# Recognition of a helical face on pyrroline-5-carboxylate reductase

The binder covers a largely helical surface of pyrroline-5-carboxylate reductase from Rhodobacterales, where nonpolar side chains lie among acidic and basic ones. It is a 71-residue minibinder that meets this surface with its first and third helices. All structures and outcomes described here are computed rather than measured, and real binding may differ.

Target sequence: MAEQLLFDVADELARESLAIFEKTGDEDIFQDVTKIIGASSQTLEEAYKTAVRVRRAEKRALEMLAQRRAELGSE

Starting binder: SSAEETRAIAAQLFARAASVAALLESADPSLSGKISEFRRTLERYERALPGITEEQVREFYRFFNRFLDSV

This is the structural model for those sequences.
Amino acid sequence: MAEQLLFDVADELARESLAIFEKTGDEDIFQDVTKIIGASSQTLEEAYKTAVRVRRAEKRALEMLAQRRAELGSE
Amino acid sequence: SSAEETRAIAAQLFARAASVAALLESADPSLSGKISEFRRTLERYERALPGITEEQVREFYRFFNRFLDSV
Repeated sequence: MAEQLLFDVADELARESLAIFEKTGDEDIFQDVTKIIGASSQTLEEAYKTAVRVRRAEKRALEMLAQRRAELGSE
Repeated sequence: SSAEETRAIAAQLFARAASVAALLESADPSLSGKISEFRRTLERYERALPGITEEQVREFYRFFNRFLDSV
């Protein structure tokens, strides 16, 4: 239960941080959240940093694939 | 129990790791070598899942984070 909640909390924080980043362009949000949660939970900090990195990597990959599909469809 | 919870979190984490590795390889085939190395380690953790410990889950988070920074 506690570890399940931790994964979900970390992912929710990552989603919200990325939504803010998309509106502001300011990467400071990730460092700010990391510092806050890292002061009290090393495991939550690791889970959060991983969730942010995963979601950013997924977004970049999906954008690249979408671009390739658009190029194929125009041919 | 705490052991059951740890295993459940690890299972979700490993599934997420496998999914993102497949997506990255599809998006950038030049990463195939790095992804192959990552998958070998992921498979070792997957085999450890039945008795996985909190320490092993923390180790995997650090390993996964390092992989994601490299791509």

## 1. Position 27

The trial puts valine in place of Ala27, a residue in the binder's first helix that rests against target Ala61 and hydrogen-bonds through its backbone to target Arg68. The variant ranks lower than the starting design, which remains the running best. Valine keeps both contacts and adds target Met64 and Leu65, so touching more of the target is not enough. Its branched side chain may suit the helix poorly.

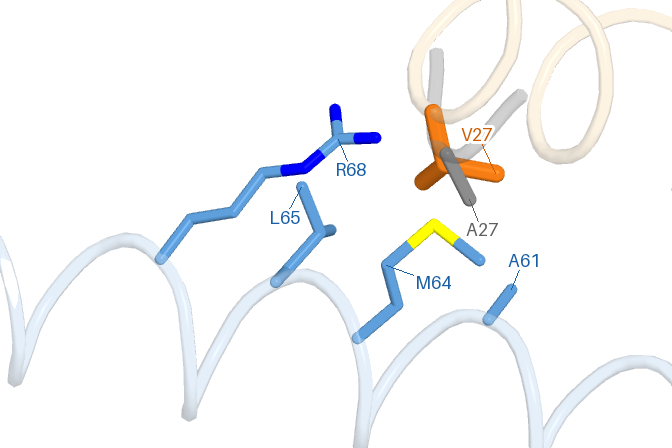
Valine (orange) in place of Ala27 (gray), with target Ala61, Met64, Leu65 and Arg68 in blue. Dashes in these pictures mark polar contacts in a single prediction; the text counts only contacts that most of the models share.

## 2. Position 27

Next comes tyrosine in place of binder Ala27, again opposite target Ala61 and Arg68. Computed binding goes down sharply. Tyrosine reaches the same residues as valine, while binder Leu23 loses target Leu62 and binder Arg58 gains a hydrogen bond to target Thr43. The bulky ring probably shifts how the binder sits.

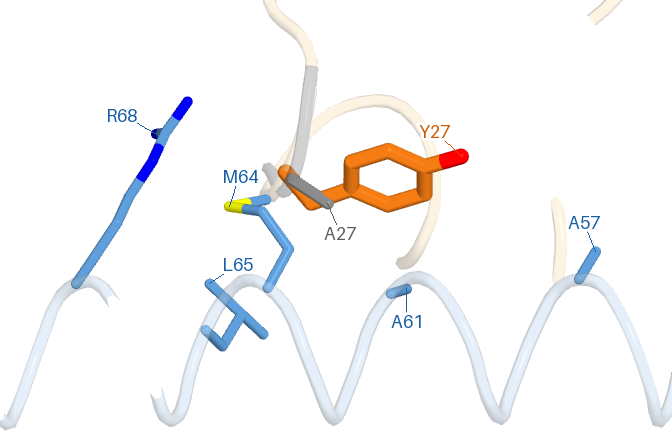
Tyrosine in place of Ala27, with target Ala57, Ala61, Met64, Leu65 and Arg68.

## 3. Positions 26 and 61

The binder takes arginine in place of Ser26, which grazes target Leu65 and Arg68, and phenylalanine in place of Tyr61, a third-helix residue lying against target Glu46, Ala47 and Thr50. The pair ranks higher and becomes the running best. Arg26 makes a backbone hydrogen bond to target Arg68, Phe61 keeps the ring's contacts without the hydroxyl, and binder Ile9 gains target Leu6. Neither swap can be credited alone.

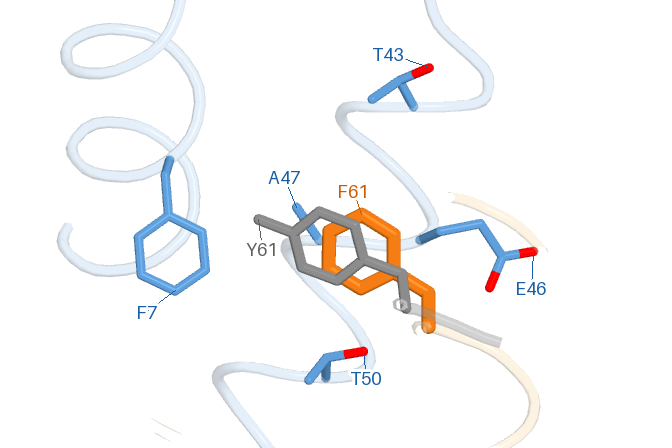
Phenylalanine in place of Tyr61, with target Phe7, Glu46, Ala47 and Thr50.

## 4. Position 27

This trial sets leucine in place of binder Ala27, which now contacts target Ala61, Leu65 and Arg68. It scores far below the running best, and the binder can no longer be placed reliably. With valine, tyrosine and leucine all trailing alanine, the site appears to have little spare room.

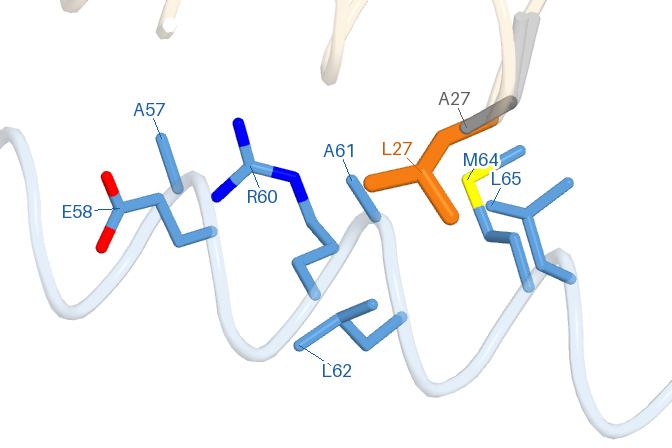
Leucine in place of Ala27, overlaid on the earlier design's pose, with target Ala61, Met64 and Leu65.

## 5. Positions 5 and 13

The first helix receives leucine in place of Glu5, which lies near the like charge of target Glu3, and methionine in place of Leu13, which brushes target Phe7 and Thr50. Together they are predicted to be damaging. Binder Leu5 hardly reaches target Leu5, while Met13 settles against target Phe7 and Thr50. Less repulsion and closer contact do not explain the decline.

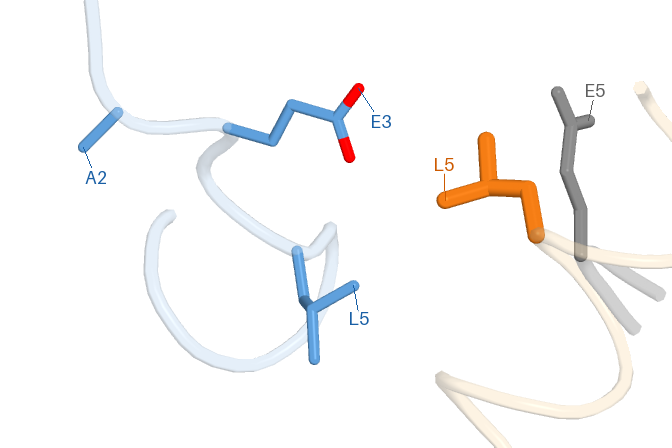
Leucine in place of Glu5, with target Ala2, Glu3 and Leu5.

## 6. Position 69

The swap is glutamate in place of Asp69, which forms a salt bridge from the binder's third helix to target Arg53. Computed binding goes down. The bridge survives and binder Asn65 gains a hydrogen bond to the same arginine, but binder Gln12 loses target Phe7. Accommodating the longer acid may nudge the rest of the interface.

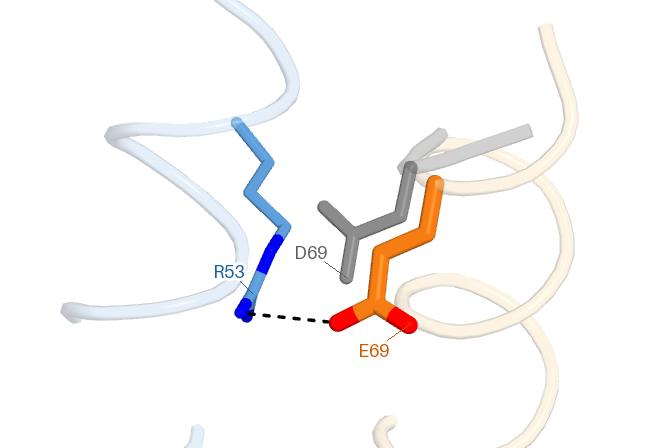
Glutamate in place of Asp69, with target Arg53.

## 7. Position 21

The binder carries leucine in place of Ala21, a first-helix residue with no lasting target contact. The swap is predicted to be tolerated, ranking about level, and is not kept. Leucine finds no steady partner either, probably because this position faces away from the target.

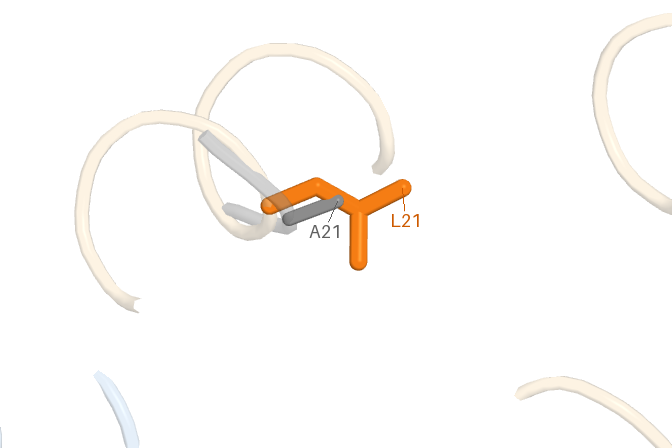
Leucine in place of Ala21, with no target residue near enough to draw.

## 8. Position 12

Here glycine stands in place of binder Gln12, whose side chain leans on the ring of target Phe7. The design ranks far lower. Glycine holds no stable contact with the target, and its flexibility may also weaken the first helix.

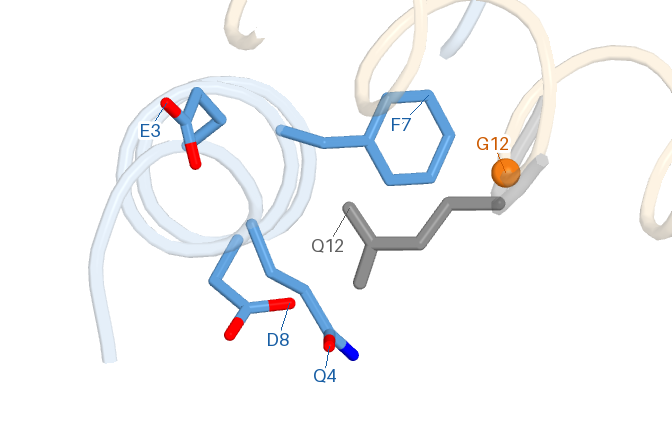
Glycine in place of Gln12, with target Glu3, Gln4, Phe7 and Asp8.

## 9. Positions 9 and 58

The binder swaps are methionine in place of Ile9, which contacts target Leu6, and lysine in place of Arg58, which skims target Thr43. Computed binding is about unchanged, and the running best stands. Met9 reaches target Leu6 and Phe7, while Lys58 lightly meets target Glu46. Each swap preserves its residue's chemical character, which may explain the tolerance.

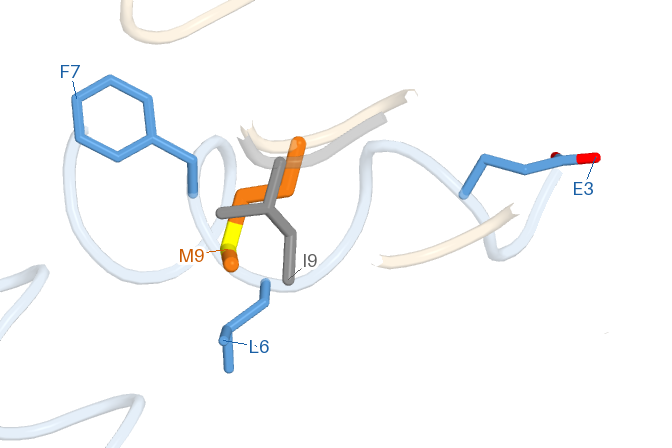
Methionine in place of Ile9, with target Glu3, Leu6 and Phe7.

## 10. Positions 5 and 29

This trial pairs lysine in place of binder Glu5, near target Glu3, with aspartate in place of Pro29, a second-helix residue just within reach of target Arg68. The pair scores below the running best. Lys5 contacts target Glu3, Asp29 forms a salt bridge with target Arg68, and binder Arg26 gains target Leu65. These seemingly favorable contacts leave the result unexplained.

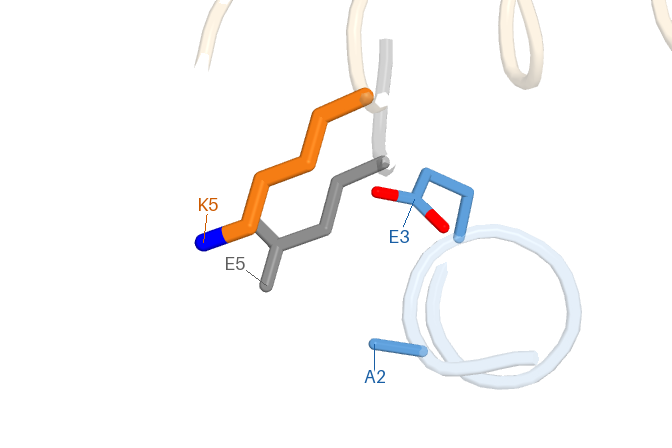
Lysine in place of Glu5, with target Ala2 and Glu3.

## 11. Position 16

The swap is aspartate in place of binder Arg16, which forms salt bridges with target Asp11 and Glu58, rests on target Val54 and lies near target Arg55. It is predicted to be severely damaging, and no dependable arrangement of the complex emerges. A short acid between the target's acidic groups probably turns attraction into repulsion.

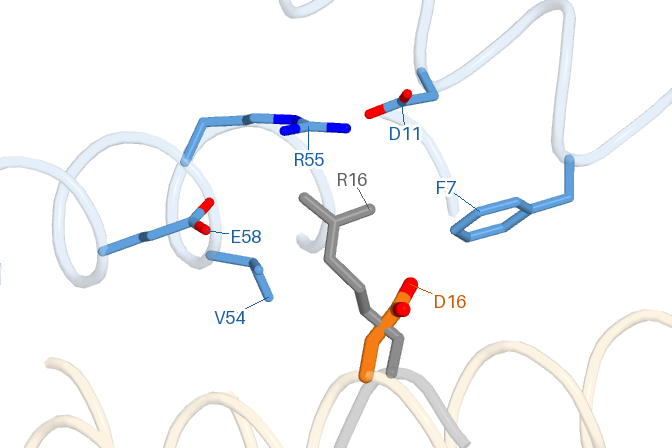
Aspartate in place of Arg16, with target Asp11, Val54, Arg55 and Glu58.

## 12. Position 13

The binder takes alanine in place of Leu13, which has only glancing contact with target Phe7 and Thr50. Computed binding goes up, and the swap is carried forward. Ala13 has no steady target contact, but binder Gln12 gains target Leu5, binder Arg16 gains target Phe7, and binder Glu54 hydrogen-bonds to target Thr43. A smaller, helix-favoring residue may let its neighbors settle closer.

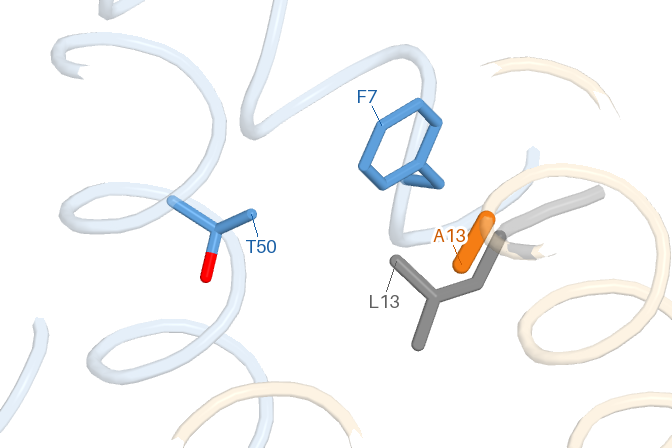
Alanine in place of Leu13, with target Phe7 and Thr50.

## 13. Positions 20 and 23

The first helix receives phenylalanine in place of both Val20, which grazes target Glu58, and Leu23, which nestles among target Glu58, Ala61 and Leu62. The variant scores far below the running best, and its placement on the target is uncertain. The rings may be too bulky for this stretch, though either swap could be responsible.

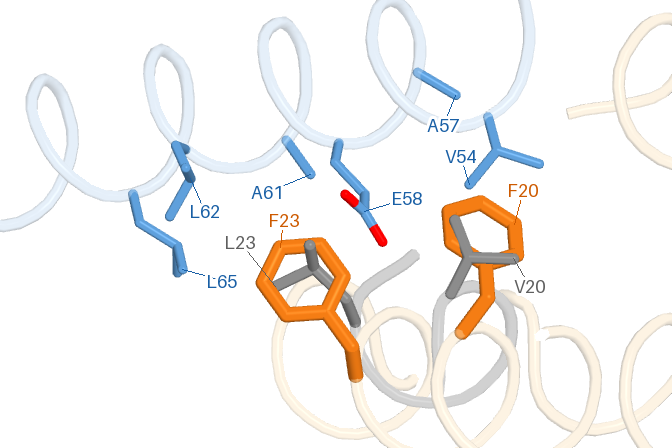
Phenylalanine in place of Val20 and Leu23, with target Val54, Glu58, Ala61 and Leu62.

## 14. Position 26

The trial puts tryptophan in place of binder Arg26, whose backbone hydrogen-bonds to target Arg68. The design ranks lower. Tryptophan keeps that bond and adds contact with target Leu65, so the contacts offer no clear cause. A flexible polar side chain may suit this edge of the interface better.

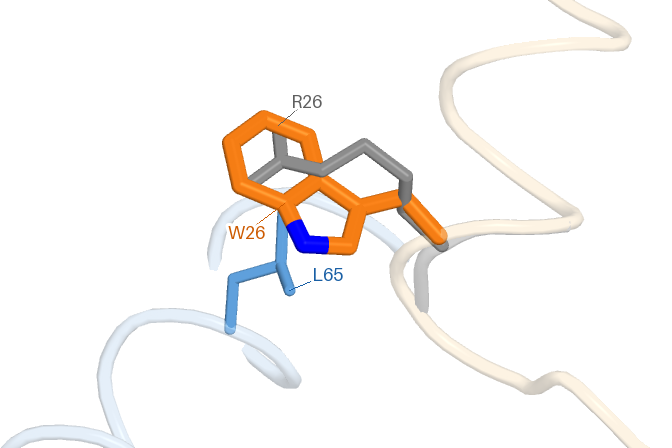
Tryptophan in place of Arg26, with target Leu65.

## 15. Positions 29 and 61

The binder carries histidine in place of Pro29, which brushes target Arg68, and tyrosine in place of Phe61, which lies against target Phe7, Glu46, Ala47 and Thr50. The pair scores about level with the running best and is not kept. His29 has no lasting partner, Tyr61 loses only target Phe7, and binder Gln12 loses a hydrogen bond to target Asp8. Either ring seems acceptable at position 61, although the accompanying swap could mask a difference.

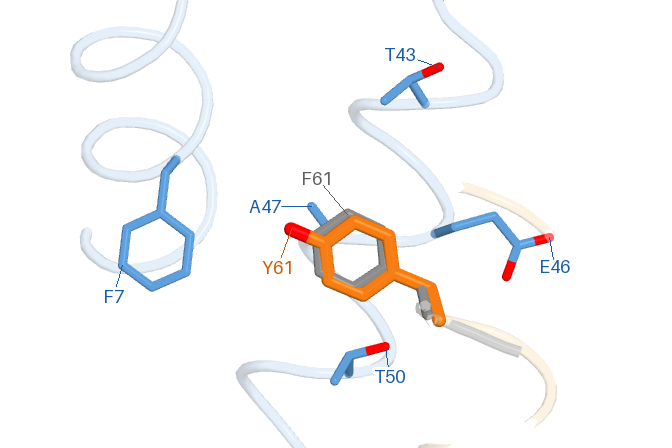
Tyrosine in place of Phe61, with target Phe7, Glu46, Ala47 and Thr50.

## 16. Positions 57 and 58

The third helix receives tyrosine in place of Val57, which skims target Thr43, and serine in place of Arg58, which now contacts target Gln42, Thr43 and Glu46 and hydrogen-bonds to the threonine. Computed binding goes down steeply. Neither new residue holds the target. Binder Ala8, Ile9 and Gln12 lose contacts with target Leu5 or Leu6, while binder Val20 and Ala27 gain target Glu58 and Met64, respectively. The pattern suggests that the binder tilts when this end loses its hold, but it does not separate the swaps.

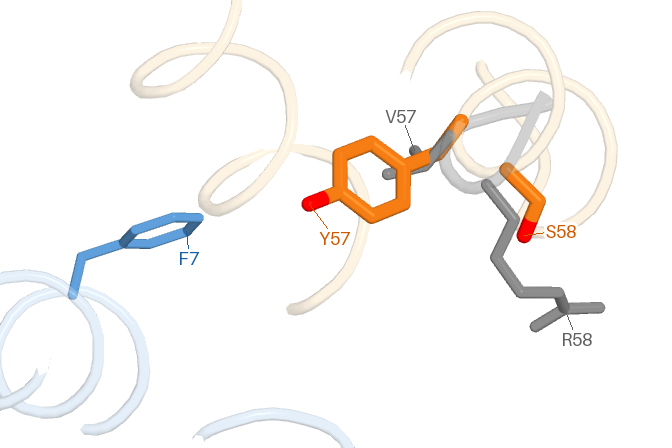
Tyrosine in place of Val57 and serine in place of Arg58, with the old binder overlaid on the new pose and target Phe7 drawn.

## 17. Position 65

The swap is glutamine in place of binder Asn65, which hydrogen-bonds to target Thr50 and lies against it and target Arg53. It is predicted to be strongly advantageous and joins the running best. Gln65 keeps those contacts, reaches target Lys49, and hydrogen-bonds to both the backbone and side chain of target Glu46. The extra methylene probably brings the amide within reach of these partners.

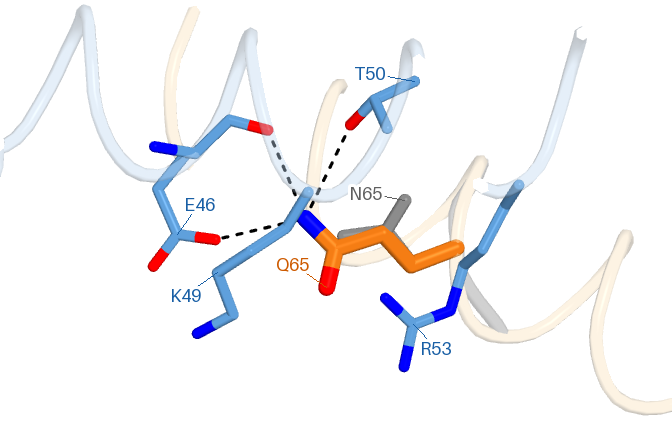
Glutamine in place of Asn65, with target Glu46, Lys49, Thr50 and Arg53.

## 18. Position 12

The binder takes threonine in place of Gln12, which contacts target Phe7 and hydrogen-bonds to target Asp8. The variant ranks about the same and is not kept. Threonine retains the ring contact without the hydrogen bond, while binder Glu5 and Ile9 approach target Glu3. Set beside the glycine result, this suggests that covering target Phe7 matters more than bonding to target Asp8.

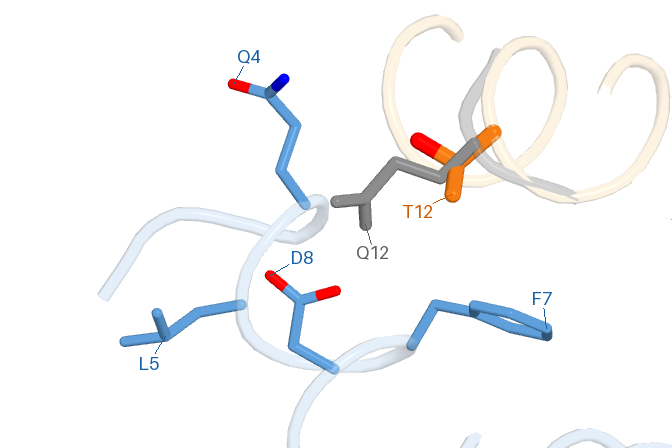
Threonine in place of Gln12, with target Gln4, Leu5, Phe7 and Asp8.

## What the target wants from a binder

The overall best is the design from trial 17, which ranks far higher than the start. It carries alanine in place of Leu13, arginine in place of Ser26, phenylalanine in place of Tyr61 and glutamine in place of Asn65, and its interface is predicted with confidence.

Final binder: SSAEETRAIAAQAFARAASVAALLERADPSLSGKISEFRRTLERYERALPGITEEQVREFFRFFQRFLDSV

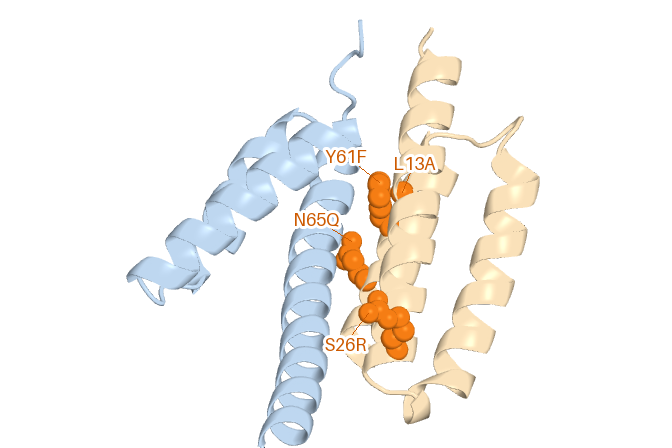
The whole final complex, with the target pale blue, the binder pale orange and side chains that differ from the start as orange spheres.

Along the binder's first helix, the predictions favor arginine at 16, bridging target Asp11 and Glu58, and a side chain at 12 that covers target Phe7. Leu23 and a small residue at 27 fit around target Ala61, while alanine at 13 appears to leave its neighbors room.

Along the third helix, they favor an aromatic ring at 61 and the longer amide of glutamine at 65, both meeting target Glu46 and Thr50. Binder Phe64 and Leu68 cover target Val54, and binder Arg62 pairs with target Glu46, though these positions are untested. A long basic residue appears to suit position 58, and aspartate is preferred to glutamate at 69, opposite target Arg53.

The predictions disfavor bulk at binder position 27, an acid at 16, glycine at 12, tryptophan at 26, paired phenylalanines at 20 and 23, and tyrosine at 57 combined with serine at 58. Added contacts at the edges of this surface, even a salt bridge, do not by themselves raise computed binding.